# Designing a minibinder for a UTRA domain-containing protein

The target was a UTRA domain-containing protein from Alteromonadales.

Target sequence: MFNSDFSQLNQEKEESKQLLLNTINLAFNQPTKVYEICRVRSLDERPVMVEEIYCLADDFIGLPDKELTGSITAIFQDDYQVNITAESSSIYVTALPGHVAKLLNLNSGASCLKIIRQRYAAEHILVDYNIEYWVHGAIEIKVESH

Starting binder sequence: SKPKFSITIRLDRDKNLLTVTFDENGPTIPFDVEGLKPFTLVIEIQGYRIIVRIFRDGDKITLYIFVFDPDGNLVERYEET

This is the structural model for those sequences.
Amino acid sequence: MFNSDFSQLNQEKEESKQLLLNTINLAFNQPTKVYEICRVRSLDERPVMVEEIYCLADDFIGLPDKELTGSITAIFQDDYQVNITAESSSIYVTALPGHVAKLLNLNSGASCLKIIRQRYAAEHILVDYNIEYWVHGAIEIKVESH
Amino acid sequence: SKPKFSITIRLDRDKNLLTVTFDENGPTIPFDVEGLKPFTLVIEIQGYRIIVRIFRDGDKITLYIFVFDPDGNLVERYEET
């Protein structure tokens, strides 16, 4: 389990992220304001992961006042009555964007694992769009189930 | 030596937790799959595509994993209920 040593909320999108904002607006099927929750997770005081969570500001009024270092899923369920019922996610290798590399204390363009999580509350209602950047190494496929 | 990748995909049915671990000491990425109908994950690494799907039917959980090589050929397949 990774320990979170910092969490940060940004209500308005940075204009330098126009391409990302276009992707987010398409995913929500509307141009709208989003909250961005940015969290840096560390292992033994070394940053290892950055996550950027996007959700519609109009759907989650009051979100900046919540305890965002904990479970976002629990906040959605308990405080907003929004339950996650489906997820479509992807993992691929990419170059770290400059702002993420800075948060991880790495060079811009370093290789990382990028996870995109799209979580749904009903068949067609997108609740959040989550982007995670993880430090990675060499990889071999193994499958286990219990 | 030639770079290669290692991915361990583990489903803990009691905890409803799917994890993807990259190498022995690399990151472990958790996915809480409790109550999801469905869960779908696509992993794209070095031209390979790995599709992970979890379907629920009552208390029955079925895990599917399909591995496609860079030419698009199915090279590994796993199914467990």

All structures and outcomes described here were computed, not measured in an experiment.

## The pairing strand and neighbouring loops

The first candidate combined F22W, F39R and I45Y. Under this variant, interaction with the target was predicted to be strongly disfavoured. In the starting binder, Phe22 lay against target Ile91, Leu113 and Ile139, Phe39 against Glu87, and Ile45 against Val93 and Ile139. The candidate had no reliable modelled pose, and no single mutation could be blamed.

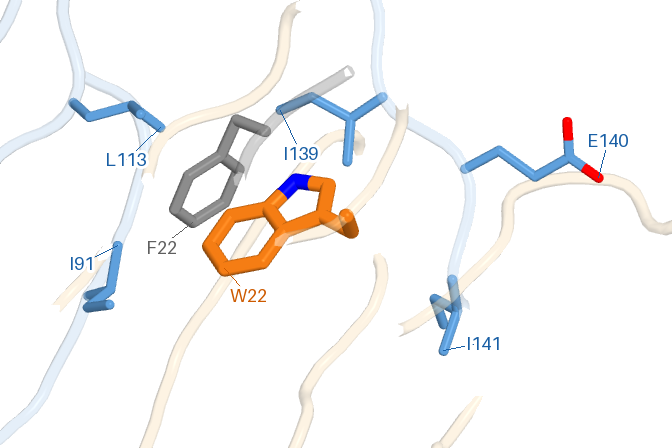
F22W, with the variant laid onto the earlier pose, showing the old side chain in gray, the new one in orange and target residues including Ile91, Leu113 and Ile139 in blue. These views use one predicted model apiece and draw its polar contacts as dashes; the text follows the consensus of the predictions, so the two can differ.

In terms of predicted binding, L36F was a large step backward from the running best. Leu36, in a binder loop, had rested on target Ile84, Thr85 and Ala86; with phenylalanine, the binder could not be placed with confidence. A rigid ring may have fitted poorly where a branched aliphatic chain had sat.

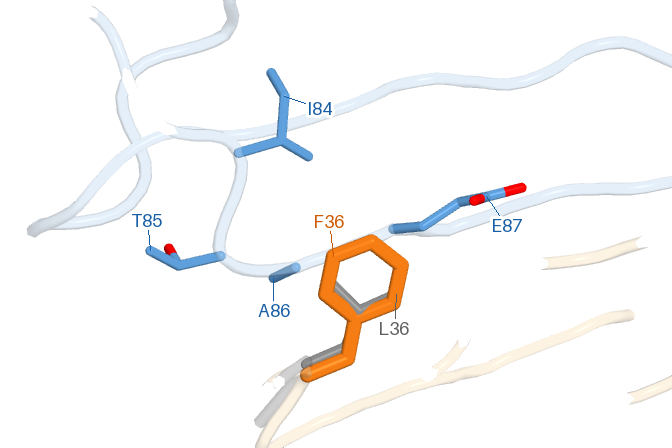
L36F beside target Ile84, Thr85, Ala86 and Glu87.

Carrying P27A, the binder was expected to bind less well than the running best. Its loop residue Pro27 had touched target Trp134, Val135 and His136, whereas alanine reached only Trp134. The proline ring probably supplied both packing surface and loop rigidity.

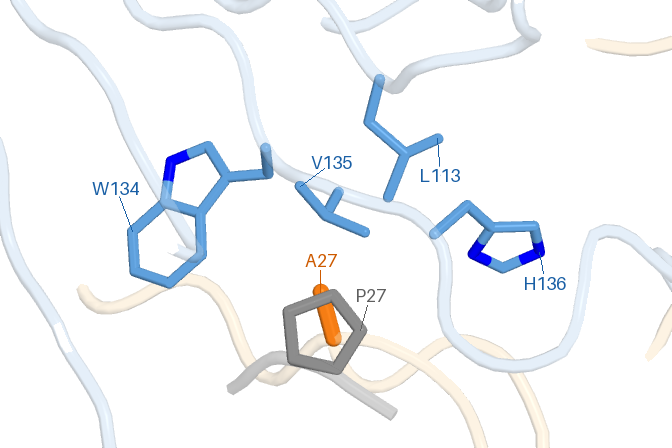
P27A beside target Trp134, Val135 and His136.

Under the D23N variant, the modelled interaction was favoured. Binder Asp23, also in a loop, had touched target Ala138 and hydrogen-bonded to its backbone. Asparagine kept both contacts and added packing on Ile139. A neutral amide is easier to bury than a carboxylate, which may explain the gain. This candidate became the running best.

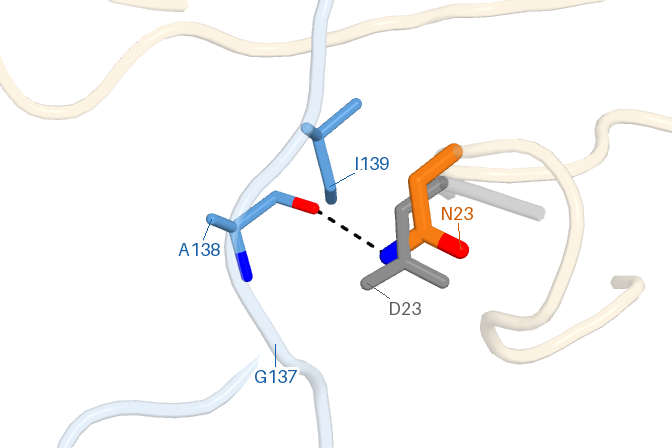
D23N beside target Gly137, Ala138 and Ile139.

The next candidate joined T28V, I43Y and Y78L, and its predicted binding fell far below the running best. Binder Thr28 had only grazed target Trp134, Ile43 on the pairing strand had packed against Ile91, and Tyr78 had touched Ser145. No dependable pose emerged. Crowding at Ile91 was one possible cause, but the mutations were not separated.

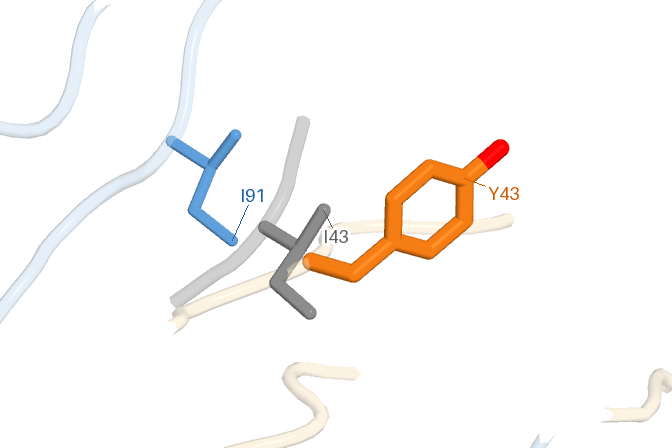
I43Y beside target Ile91.

Carrying N16D, P38K and E44D, the binder improved in computed binding. Its residue 16 had no lasting target contact before or after. Residues 38 and 44, on the pairing strand, kept their backbone hydrogen bonds to target Glu87 and Ile91, respectively, while binder Ile45 lost contact with Val93. These contacts did not explain the gain or single out a mutation. All three were carried forward in the new running best.

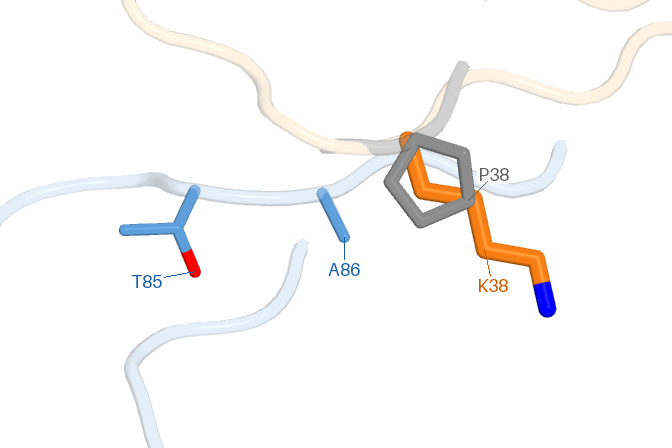
P38K beside target Thr85 and Ala86.

Under the V42Q variant, interaction with the target was predicted to be essentially unaffected. Glutamine, like valine, made backbone hydrogen bonds to target Ser89 and Ile91. Such strand pairing uses main-chain atoms, which probably left room for a different side chain. The running best retained Val42.

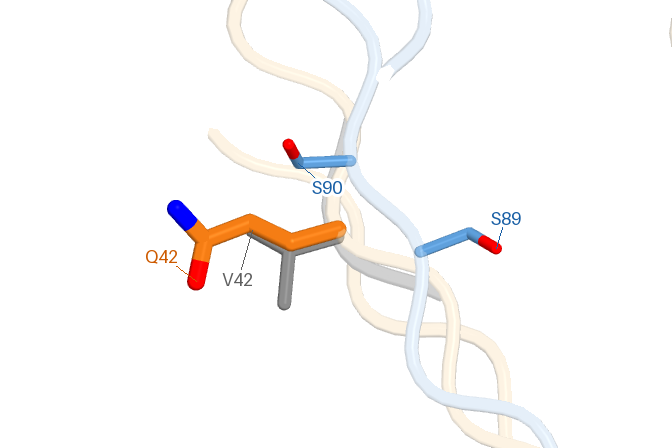
V42Q beside target Ser89 and Ser90.

## The amino-terminal helix

In terms of predicted binding, I7N was an improvement over the running best. Binder Ile7 had packed against target Ile139 and Ile141 and made backbone hydrogen bonds to Glu140 and Lys142. Asn7 made no persistent target contact, and the pose shifted. Binder Ile45 now reached Ile141, and Gln46 hydrogen-bonded to the backbone of Ile139. The benefit therefore seemed indirect: removing one hydrophobic contact may have let other residues engage the same patch. The candidate became the running best.

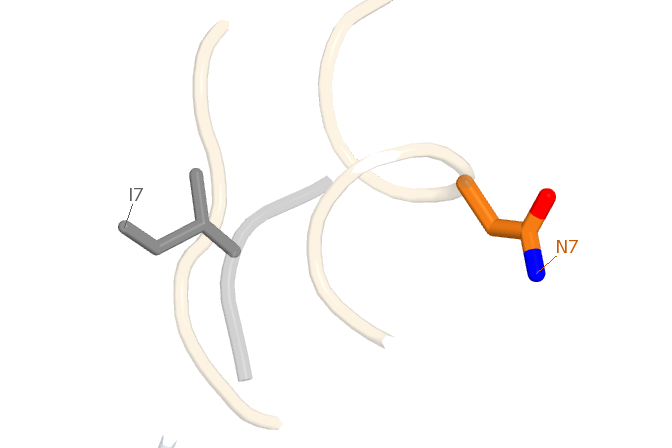
I7N, with the old binder laid onto the new pose and no target residue near enough to be drawn.

## The contacts around Ile115 and Glu87

Carrying F31L, the binder was severely impaired in modelled binding. Phe31, on the binder's third strand, had spanned target Ile91, Ile115 and Arg117; leucine touched only Arg117. Binder Pro30 also lost its backbone hydrogen bond to Arg117, Pro27 its contact with Trp134, and Tyr48 its contact with Ile141. Hydrophobicity alone was apparently insufficient without the breadth of the ring.

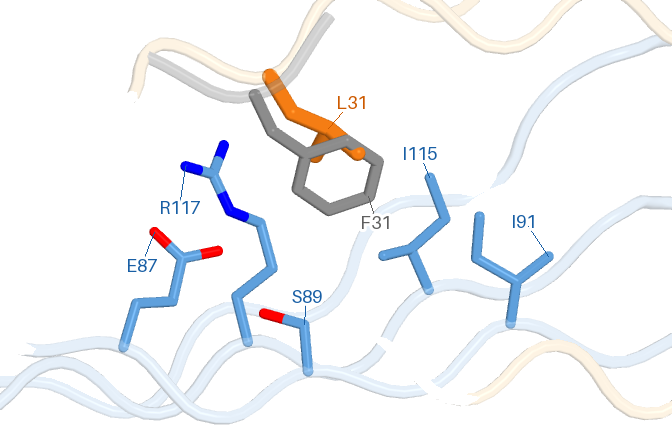
F31L beside target Ile91, Ile115 and Arg117.

Under the I29V variant, the predicted interaction was disfavoured. Valine still touched target Ile115 and Trp134, as isoleucine had. However, binder Phe22 lost Ile139, Pro27 lost Trp134, and Asn23 lost its hydrogen bond to Ala138. Removing a single carbon may have altered how the adjacent loop was seated, so Ile29 stayed.

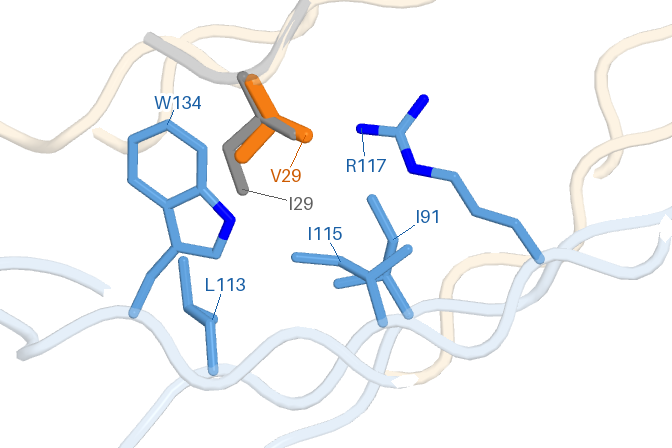
I29V beside target Leu113, Ile115 and Trp134.

In terms of computed binding, F39A was a major setback. Phe39, on the binder's pairing strand, had covered target Glu87, which alanine scarcely reached. Binder Phe22 lost Ile139, Leu41 lost Ser90, and Tyr48 lost Ile141; new contacts from Phe5, Ser6 and Lys38 did not compensate. The ring may have braced the strand while covering the aliphatic part of the glutamate, consistent with the earlier candidate containing F39R.

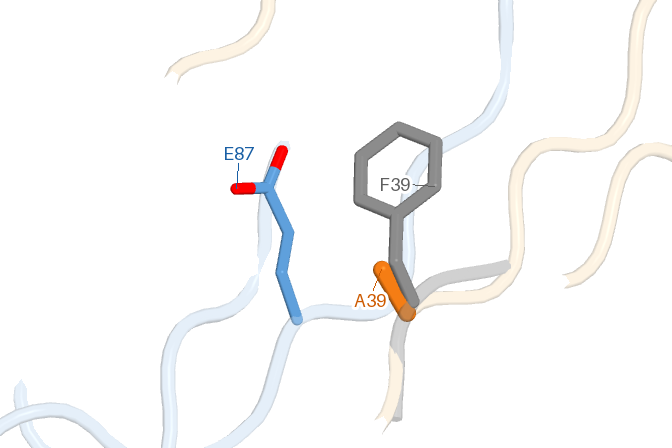
F39A beside target Glu87.

## The helix and the loop at Thr85

Carrying F5Y, the binder was about level with the running best in predicted binding. Either ring at this helix position packed against target Ile141, and the added hydroxyl brought no evident advantage. Phe5 was retained.

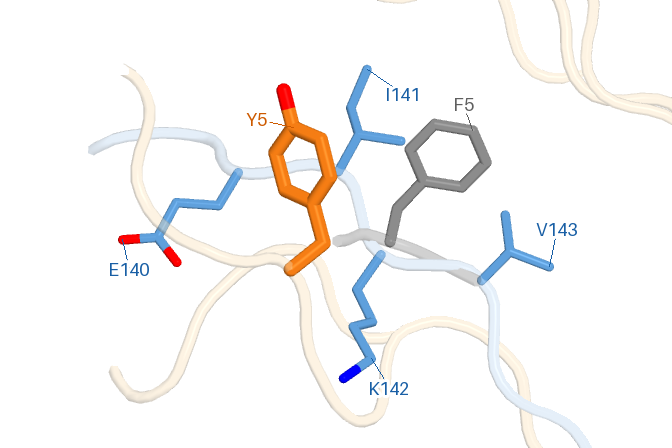
F5Y, with the old binder laid onto the new pose, beside target Glu140, Ile141, Lys142 and Val143.

Under the K37H variant, the modelled interaction was largely unaffected. Histidine preserved this loop residue's backbone hydrogen bond to target Thr85, a contact that needs no particular side chain. Binder Tyr48 lost Ile141 without an evident penalty, suggesting that this loss alone did not explain the earlier setbacks. Lys37 stayed.

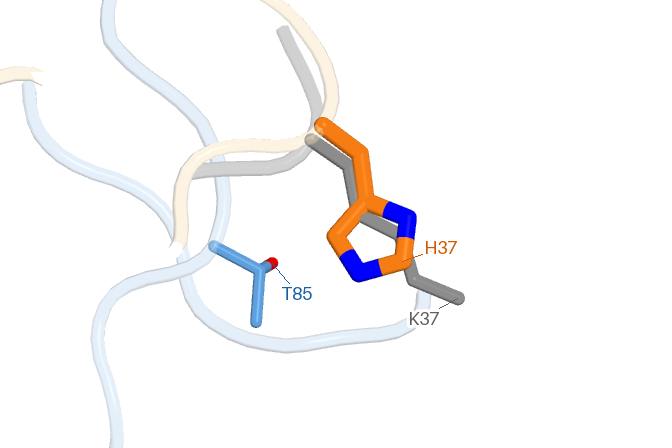
K37H beside target Thr85.

In terms of predicted binding, the combination of F5M, L36A and K37R was much poorer than the running best. Binder Met5 kept the contact with target Ile141 and added a backbone hydrogen bond to Lys142, and Arg37 kept the bond to Thr85. Ala36, however, lost Ile84 and only brushed Thr85 and Ala86, while Tyr48 again lost Ile141. The lost leucine packing was a plausible cause, though it was not isolated. Together with L36F, this suggested a site sensitive to size in both directions.

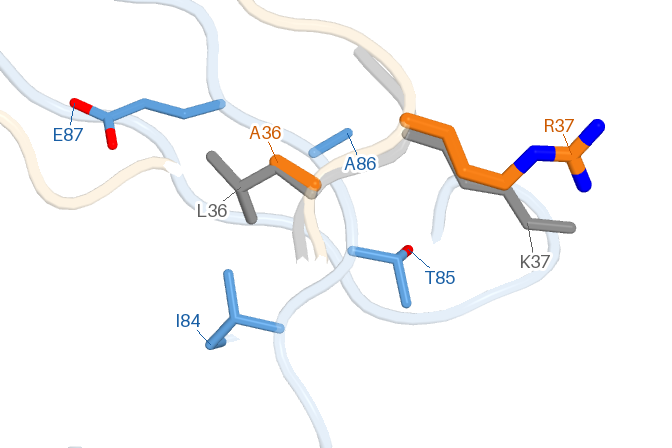
L36A and K37R beside target Ile84, Thr85, Ala86 and Glu87.

## The contacts around Ala86 and Leu113

Carrying K38F, the binder was practically unchanged in expected binding. The backbone hydrogen bond from its residue 38 to target Glu87 persisted, as it had with proline and lysine. Binder Phe5 gained contacts with Val143 and Glu144, but these brought no clear benefit, and the running best kept Lys38.

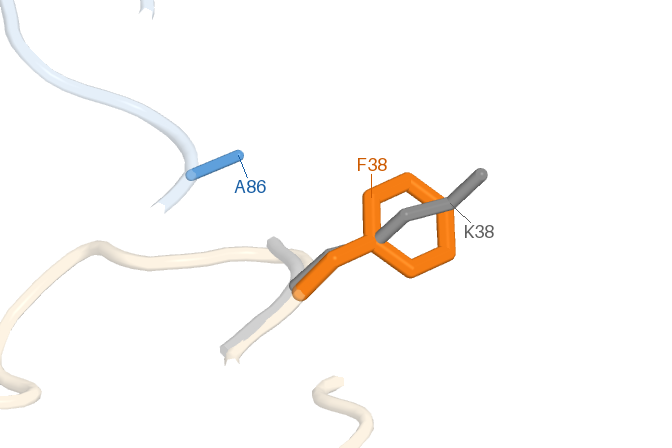
K38F beside target Ala86.

Under the F22W variant, interaction with the target was predicted to be heavily disfavoured. Tryptophan kept this loop residue's contacts with target Ile91, Leu113 and Ile139 and added His136, but the pose shifted. Binder Ile45 and Tyr48 lost Ile141, and Gln46 lost its hydrogen bond to Ile139. The larger indole probably displaced the binder, gaining a local contact at the expense of the wider fit. This mutation alone could thus have accounted for the first candidate's decline, without clearing its companions.

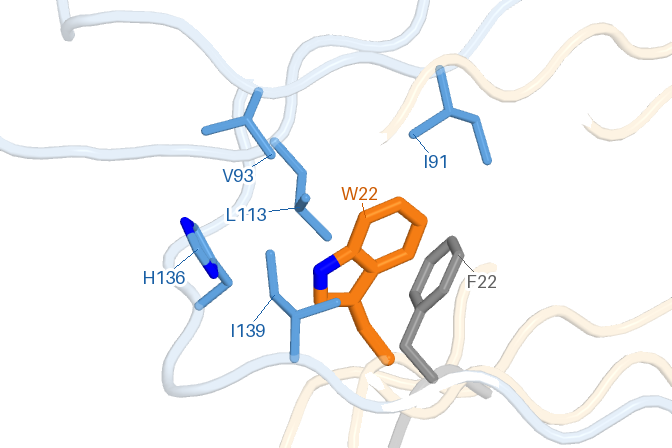
F22W beside target Ile91, Leu113, His136 and Ile139.

## The resulting interface

The best design carried I7N, N16D, D23N, P38K and E44D. It had a confidently modelled interface and was predicted to bind far better than the starting binder.

Final binder sequence: SKPKFSNTIRLDRDKDLLTVTFNENGPTIPFDVEGLKKFTLVIDIQGYRIIVRIFRDGDKITLYIFVFDPDGNLVERYEET

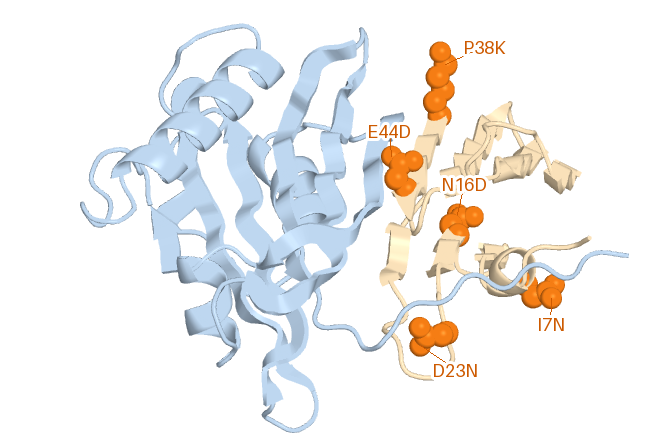
The whole final complex, with the target in pale blue, the binder in pale orange and side chains that differ from the start as orange spheres.

The predictions favoured a binder that paired its backbone with target Thr85, Glu87, Ser89 and Ile91 and laid closely fitted hydrophobic side chains alongside. Binder positions 22 and 31 were best served by phenylalanine, over target Ile91, Leu113 and Ile115, as was position 39, over Glu87. Binder Pro27 and Ile29 suited the surface around target Trp134, and Leu36 suited Ile84 to Ala86.

Near target Ala138 to Ile141, the predictions preferred neutral asparagine to aspartate at binder position 23. They also preferred asparagine to isoleucine at position 7, with Ile45 and Gln46 engaging the patch instead. Binder positions 37, 38 and 42, which bonded through the backbone, tolerated the single substitutions tried, and position 5 accepted either phenylalanine or tyrosine. The changes to avoid, by these predictions, were larger side chains at binder positions 22 and 36 and smaller ones at 27, 29, 31 and 39.